Mutations in a nanobody against an iron-sulfur cluster assembly accessory protein

The target, an iron-sulfur cluster assembly accessory protein from Alphaproteobacteria: MTHDFSLSSGAKKRISEILSEQNKDTAEKSGVRILVDSGGCNGFQYKFSVDTTNTAEDIIIEEDGAIVIIDKISLDLLKGSELQYEDELMGAHFKIKNPNAASSCGCGNSFSLADEE

The starting nanobody, numbered sequentially along the chain: QVQLQESGGGLVQAGGSLRLSCATSTHFSSLFPMAWFRQAPGKEREFVAVLGASDDRTDYANSVKNRFTISRDNAKNTVYLQMNSLKPEDTAVYYCAALDVLNVDGGRPTFTNWGQGTQVTVSS

In silico complex, binder last:
Amino acid sequence: MTHDFSLSSGAKKRISEILSEQNKDTAEKSGVRILVDSGGCNGFQYKFSVDTTNTAEDIIIEEDGAIVIIDKISLDLLKGSELQYEDELMGAHFKIKNPNAASSCGCGNSFSLADEE
Amino acid sequence: QVQLQESGGGLVQAGGSLRLSCATSTHFSSLFPMAWFRQAPGKEREFVAVLGASDDRTDYANSVKNRFTISRDNAKNTVYLQMNSLKPEDTAVYYCAALDVLNVDGGRPTFTNWGQGTQVTVSS
């Protein structure tokens, strides 16, 4: 298995909508970058952005018009995870369901690993 | 990179109408949910209306329901608040705001992009 990261149907739909609007402003193809970064109350945090660049160290996931960009280091921390989208009018946002997370803070955007390997 | 600019405020008689505009810098109004908030003197900022990004769902504070209508014109990158049957208690500074669904710093989305506000004064 080359990677183990999935997109929910809601996430795919919302990403494709965002990218379609972004592509009206530029000729370059864009994707939603997911980064697992150090920080947060539990040592790791997720960050999302729109990015038009990628490198050989990036894995590109393209499904149904949704493009997600994840570097190899971040992807290792996200194995078995699913990107989800909460479609609430006042609280719409992306979130990650990560089975590797041992704990999360009250904010839900940070995690620690269950076991060091 | 997104900028919001409100306009259309002013003085109006009770029972009158006014339309507020919120201009955005690009296609921003079609990317994120857009909302209006207001703040009366000596009170906290309160929710008025919200419009979904691509599905045009709306919701309103109970105090303005059936009197105010939020809408958008994507060709003009503008969100509107049509205010009808205005009352003196609607007097406030009205703010336009965007919910950036990609900004999850702190683990939940927030309205992180605000305009400068436009004053609405309803006289009796």
């Amino acid at each position: 298995m080359t990677h183990d990261f999935s997109l929910s149907s809601g996430a795919k739909k919302r990403i494709s909508e965002i990218l379609s609007e972004q592509n009206k402003d530029t000729a370059e193809k864009s994707g939603v970058r997911i980064l697992v970064d150090s920080g947060g109350c539990n040592g790791f945090q997720y960050k999302f952005s729109v990015d038009t660049t990628n490198t050989a160290e990036d894995i590109i996931i393209e499904e149904d018009g949704a493009i997600v960009i994840i570097d190899k280091i971040s992807l290792d921390l996200l194995k078995g995870s699913e990107l989800q989208y909460e479609d609430e009018l006042m609280g719409a946002h992306f979130k990650i369901k990560n089975p590797n997370a041992a704990s999360s803070c009250g904010c839900g955007n940070s995690f620690s690993l269950a076991d060091e390997e | 990179q997104v900028q919001l600019q409100e306009s259309g405020g002013g003085l109006v008689q009770a029972g009158g109408s006014l339309r507020l505009s919120c201009a955005t810098s690009t296609h921003f109004s079609s990317l994120f949910p857009m909302a209006w908030f207001r703040q009366a003197p000596g009170k906290e900022r309160e929710f008025v209306a919200v419009l979904g990004a691509s599905d045009d769902r709306t919701d309103y504070a109970n105090s303005v329901k059936n009197r105010f209508t939020i809408s958008r014109d994507n060709a003009k990158n503008t969100v509107y608040l049509q205010m009808n049957s205005l009352k003196p208690e609607d007097t406030a500074v009205y703010y336009c705001a965007a919910l950036d669904v990609l900004n999850v710093d702190g683990g939940r989305p927030t309205f992180t992009n605000w305009g400068q506000g436009t004053q609405v004064t309803v006289s009796s």

All structures and effects described here were computed, and none was measured.

1. Glutamate in place of the binder's Leu31, together with glycine in place of its Val50, was predicted to weaken binding relative to the starting design, which served as the reference. Leu31 in CDR1 had rested against the target's helical Ile18 and Glu21, its backbone hydrogen-bonded to Arg14, while Val50 in CDR2 had covered the target's Leu89 and Met90. The mutant could not be placed reliably. Either an acid near Glu21 or the lost hydrophobic cover could have been responsible.

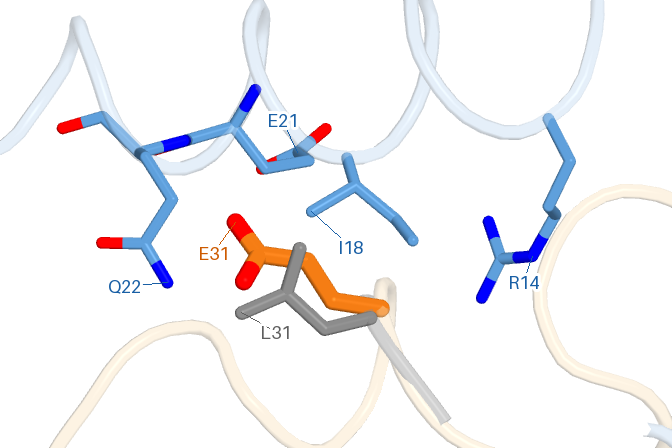
Glutamate in place of Leu31, overlaid on the earlier pose near Arg14, Ile18, Glu21 and Gln22, with the old side chain gray, the new one orange and target residues blue. In every panel, a dashed line is a polar contact in that particular model; the description keeps to bonds found in a majority of the models.

2. Leucine in place of Arg57 in CDR2 appeared to compromise predicted binding. The arginine had formed a salt bridge with the target's Asp87 and leaned on Leu89, and the mutant had no dependable pose. Leucine offers hydrophobic surface but no charge, so the ion pair probably mattered, especially with the binder's Asp55 also close to Asp87.

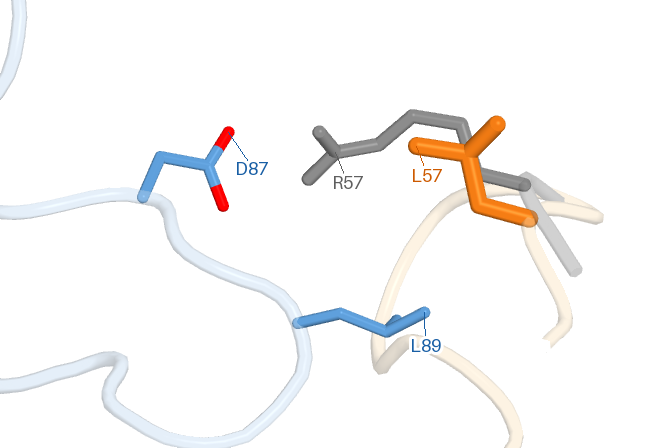
Leucine in place of Arg57, with the target's Asp87 and Leu89.

3. With arginine in place of His27 in CDR1, predicted binding stayed about where it was. The histidine had lain against the target's Lys24. Arginine kept that contact and added salt bridges to Glu21 and Asp25, but brought its positive charge close to the lysine's. Attraction and repulsion may have offset each other, and His27 was retained.

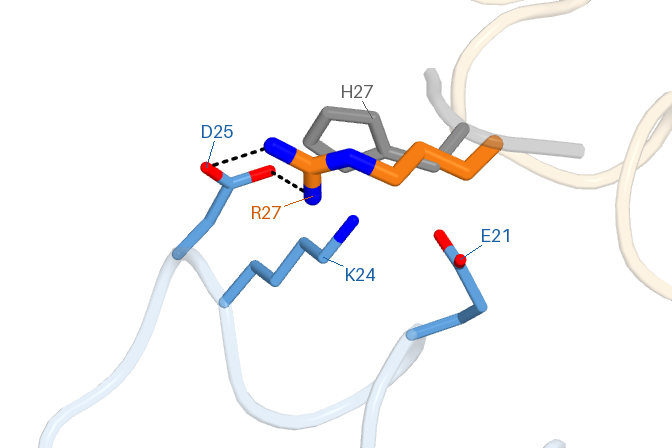
Arginine in place of His27, with the target's Glu21, Lys24 and Asp25.

4. With phenylalanine in place of Pro33 and histidine in place of Val104, modelled binding was reduced. Pro33 in CDR1 had only grazed the target's Leu89, whereas Val104 in CDR3 had sat against Phe48 and His93 on the target's strands. Both replacements were bulkier and may have crowded the interface, but with no clear pose their effects could not be separated.

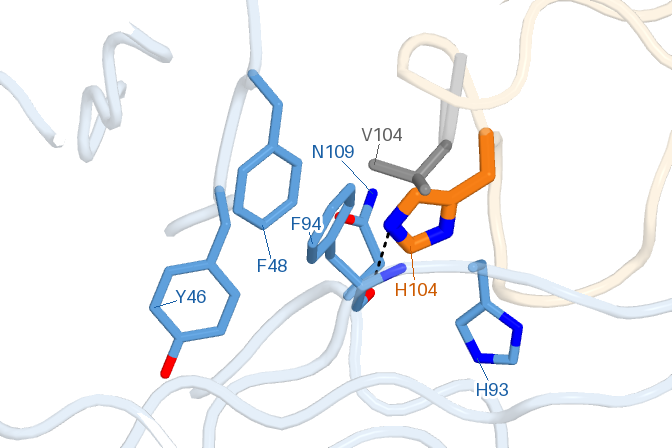
Histidine in place of Val104, with the target's Tyr46, Phe48, His93, Phe94 and Asn109.

5. Leucine in place of Gly52 was expected to make the binder less potent than the reference. This CDR2 glycine had just brushed the target's Leu89, and the mutant found no convincing orientation. There may have been too little room for a large side chain, or the loop may have needed glycine's backbone freedom.

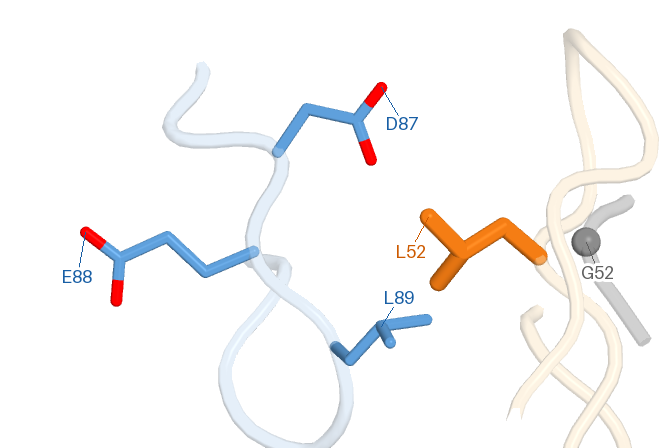
Leucine in place of Gly52, with the target's Asp87, Glu88 and Leu89.

6. Isoleucine in place of both Gly52 and Leu99 appeared to impair computed binding. Leu99 in CDR3 had contacted the target's Ala92, but the mutant's placement was too uncertain to show what became of that contact. The result fitted a dislike of bulk at binder position 52, although the change at 99 could have contributed.

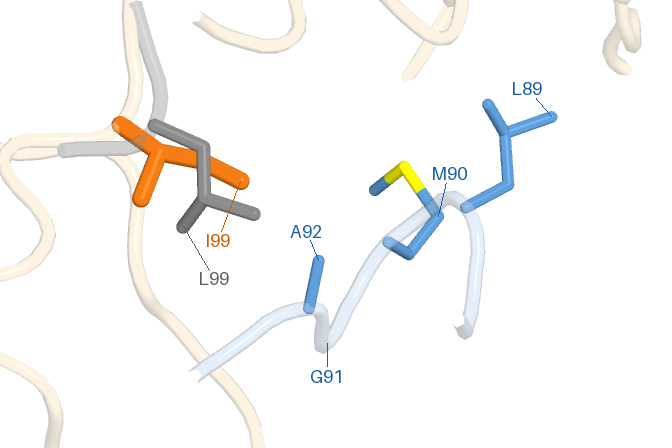
Isoleucine in place of Leu99, overlaid on the earlier pose beside the target's Leu89, Met90, Gly91 and Ala92.

7. For proline in place of Leu51 combined with valine in place of Leu99, predicted binding got worse. Leu51 in CDR2 had made only marginal contact with the target's Leu89, and no trustworthy pose emerged for the mutant. Proline might have distorted the binder's backbone, or the shorter valine might have fallen short of the target's Ala92.

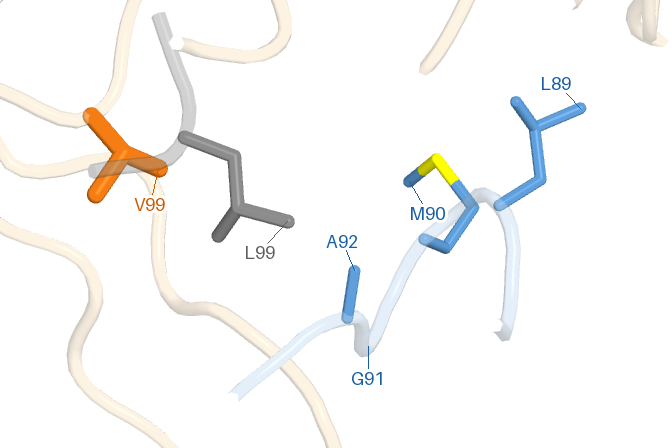
Valine in place of Leu99, overlaid on the earlier pose beside the target's Leu89, Met90, Gly91 and Ala92.

8. With isoleucine in place of both Phe28 and Pro33, modelled binding was enhanced, and this mutant became the reference. Binder position 28 had no consistent target contact before or after, but Ile33 settled against the target's Met90 and Ala92, where proline had only skimmed Leu89. CDR1 also rearranged its contacts. Ser29 gained a hydrogen bond to the target's Glu21, and Ser30 took over the backbone bond to Arg14 from Leu31, which also lost touch with Glu21. In CDR3, Leu102 gained contact with the target's Ser49. Better hydrophobic packing was a plausible explanation, though neither mutation was tried alone.

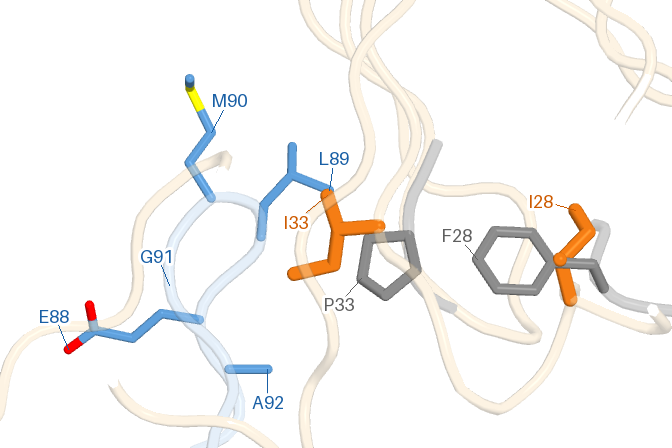
Isoleucine in place of Pro33 and Phe28, with the target's Glu88, Leu89, Met90, Gly91 and Ala92.

9. Leucine in place of the new Ile33 was predicted to make the binder far less potent. Isoleucine had fitted against the target's Met90 and Ala92, whereas its isomer gave no reliable pose. Shape therefore seemed to matter beyond hydrophobicity, perhaps because isoleucine branches nearer the backbone. The earlier phenylalanine mutant was consistent with such a selective fit.

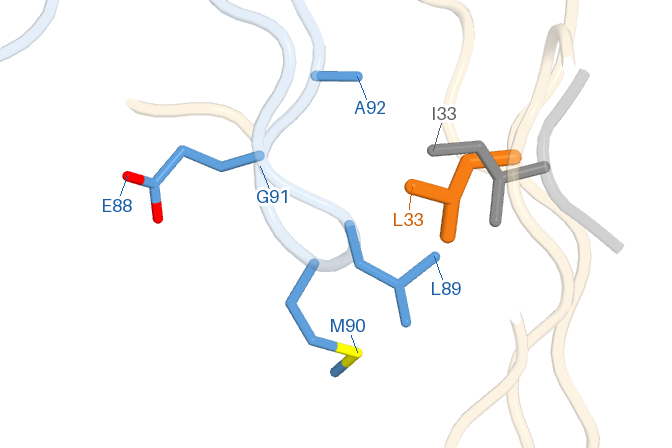
Leucine in place of Ile33, with the target's Glu88, Leu89, Met90, Gly91 and Ala92.

10. Serine in place of both Gly106 and Gly107 appeared to weaken predicted binding. These CDR3 glycines had lightly touched the target's Cys107, with Gly107 also near Asn109, and the mutant's position was uncertain. Such faint contacts did not explain the loss. The loop may have required backbone angles that glycine adopts more easily.

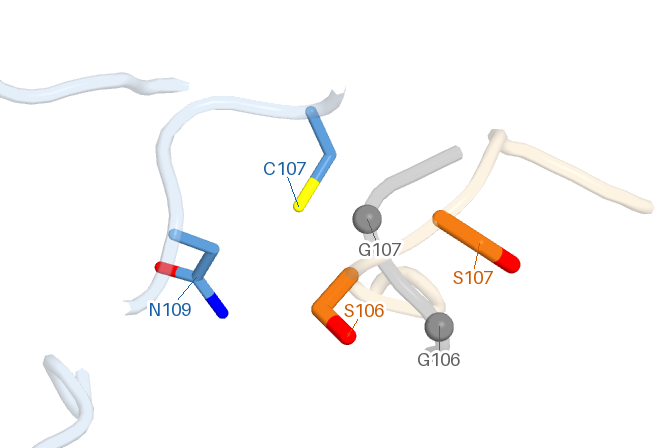
Serine in place of Gly106 and Gly107, with the target's Cys107 and Asn109.

11. When it came to phenylalanine in place of Ser30 with leucine in place of Phe111, computed binding declined. Ser30 had hydrogen-bonded to the target's Arg14 and Glu21 and nestled against Ile18. Phenylalanine lay across Glu17, Ile18 and Glu21 without those bonds, and the neighboring Ser29 lost its own bond to Glu21. In CDR3, Leu111 gave up the light contact Phe111 had made with the target's Met90. Trading hydrogen bonds for bulk on this charged helix was the likelier cause, though it was not isolated.

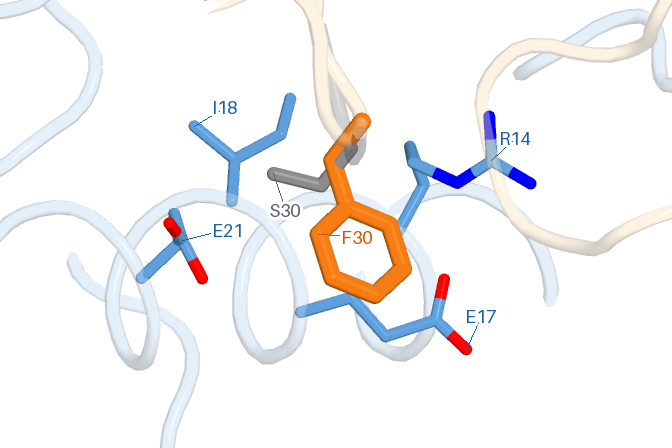
Phenylalanine in place of Ser30, with the target's Arg14, Glu17, Ile18 and Glu21.

12. With phenylalanine in place of Leu31 and glutamine in place of Gly106, expected binding was reduced. Leu31 had been resting on the target's Ile18, Gly106 had grazed Cys107, and the mutant had no well-defined pose. The ring may have fitted poorly against the helix, or CDR3 may again have suffered from losing a glycine.

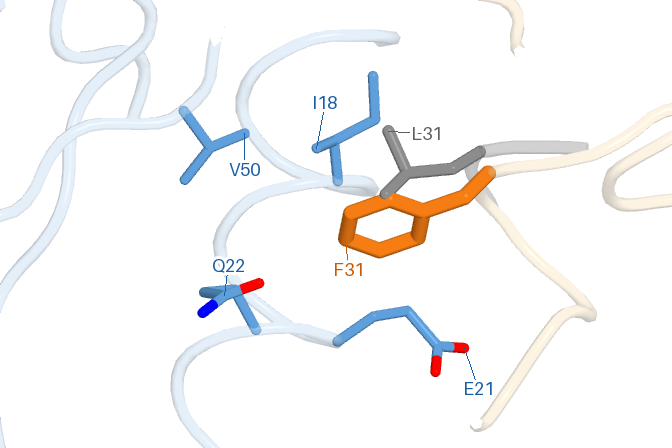
Phenylalanine in place of Leu31, with the target's Ile18, Glu21, Gln22 and Val50.

13. Asparagine in place of Leu102 rendered the binder much less potent in the prediction. This CDR3 leucine had lain against the target's Phe48, Ser49 and Phe94, and without it the binder could not be positioned with confidence. Asparagine is similar in size but polar, which suggested that this largely aromatic patch needed a well-fitting nonpolar partner.

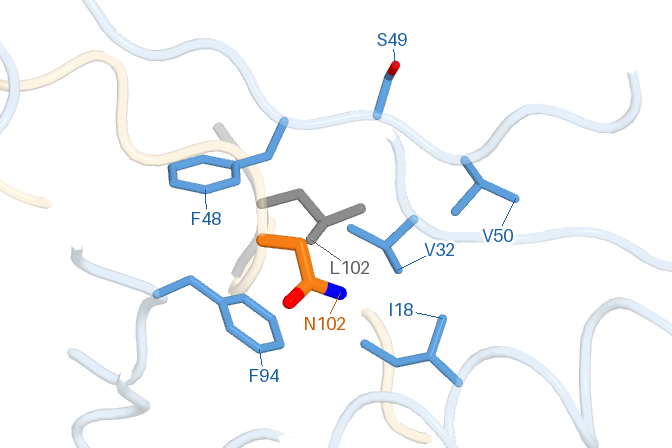
Asparagine in place of Leu102, overlaid on the earlier pose among the target's Ile18, Val32, Phe48, Ser49, Val50 and Phe94.

14. Arginine in place of Leu99, together with isoleucine in place of Val101, appeared to boost predicted binding, and both were carried into the new reference. In the previous reference, Leu99 had only skirted the target's loop from Met90 to Ala92. Arginine lay along Gly91 and hydrogen-bonded to the backbone of Met90 and Ala92, which the aliphatic side chains tried here could not do. Ile101 kept valine's contact with Ala92 and also reached the target's Arg14. Elsewhere, the binder's Phe111 closed on Met90, while its Arg57 lost contact with Leu89. Either mutation, or both, could have supplied the gain.

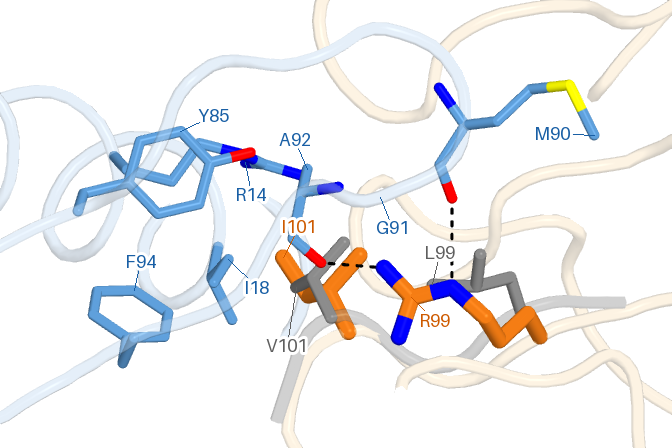
Isoleucine in place of Val101 and arginine in place of Leu99, with the target's Arg14, Ile18, Tyr85, Met90, Gly91, Ala92 and Phe94.

15. For glycine in place of Arg99 with tryptophan in place of Leu102, modelled binding got far worse, and no credible pose remained. Glycine removed the side chain that had bonded to the backbone of the target's Met90 and Ala92. Tryptophan may have been too large for leucine's place against Phe48, Ser49 and Phe94. Either change could have been enough.

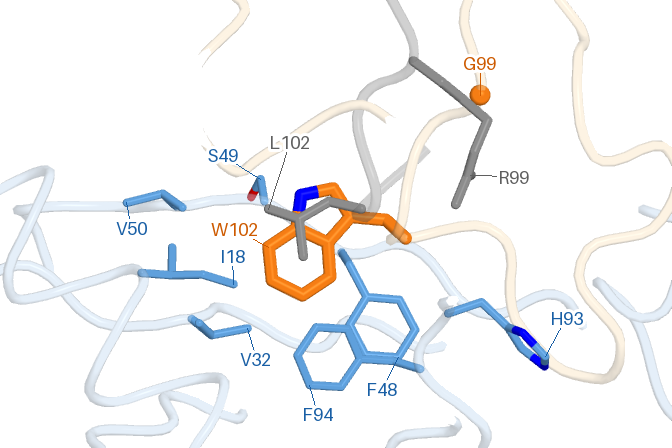
Tryptophan in place of Leu102 and glycine in place of Arg99, with the target's Ile18, Val32, Phe48, Ser49, Val50, His93 and Phe94.

16. With glycine in place of Ser54 in CDR2, predicted binding was enhanced, and the mutation was kept. The serine had pressed against the target's Arg14. Glycine hardly touched it, but the binder's adjacent Ala53 gained a backbone hydrogen bond to that arginine. Removing the side chain presumably gave the loop the room or flexibility to form this bond.

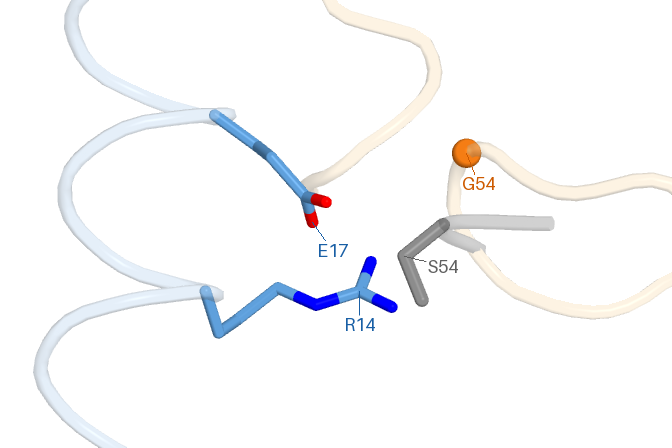
Glycine in place of Ser54, with the target's Arg14 and Glu17.

That mutant was the best design overall, carrying Ile28, Ile33, Gly54, Arg99 and Ile101. It was predicted to bind far better than the starting nanobody, although its modelled interface was only moderately certain.

Its sequence: QVQLQESGGGLVQAGGSLRLSCATSTHISSLFIMAWFRQAPGKEREFVAVLGAGDDRTDYANSVKNRFTISRDNAKNTVYLQMNSLKPEDTAVYYCAARDILNVDGGRPTFTNWGQGTQVTVSS

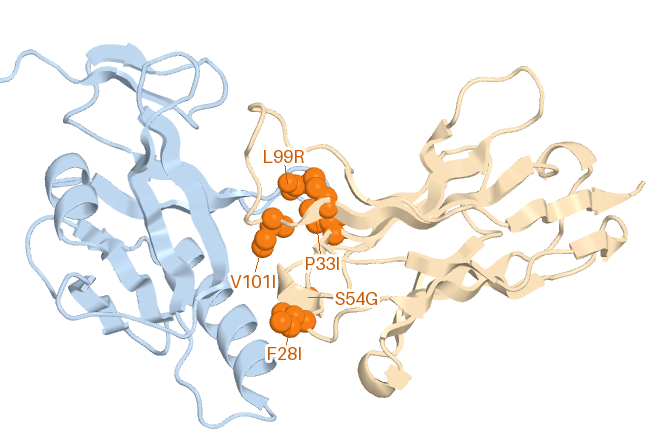
The final complex, with the target pale blue, the binder pale orange and the side chains that differ from the start as orange spheres.

Taken together, the predictions favored closely fitted hydrophobic side chains on the target's strands and Leu89 to Ala92 loop. The clearest cases were the binder's Leu102 against Phe48 and Phe94, and its Ile33 against Met90. Binder residues Phe47, Val50 and Phe111 also covered Met90, Ile101 reached Tyr85, Ala92 and Phe94, and Val104 met Phe48. Among polar contacts, the predictions favored the binder's Arg57 opposite Asp87 and its Arg99 along the loop's backbone. The target's helix was best matched by small residues, with the binder's Ser29 and Ser30 bonding to Glu21, and Gly54 apparently letting the backbone of Ala53 engage Arg14.

The changes to avoid, by the same predictions, were a polar residue at binder position 102, leucine at 33, loss of the positive charge at 57 and bulk at 52. On the weaker evidence of paired mutations, they also disfavored large aromatics at 30, 31, 33 and 102, and replacement of the CDR3 glycines at 106 and 107.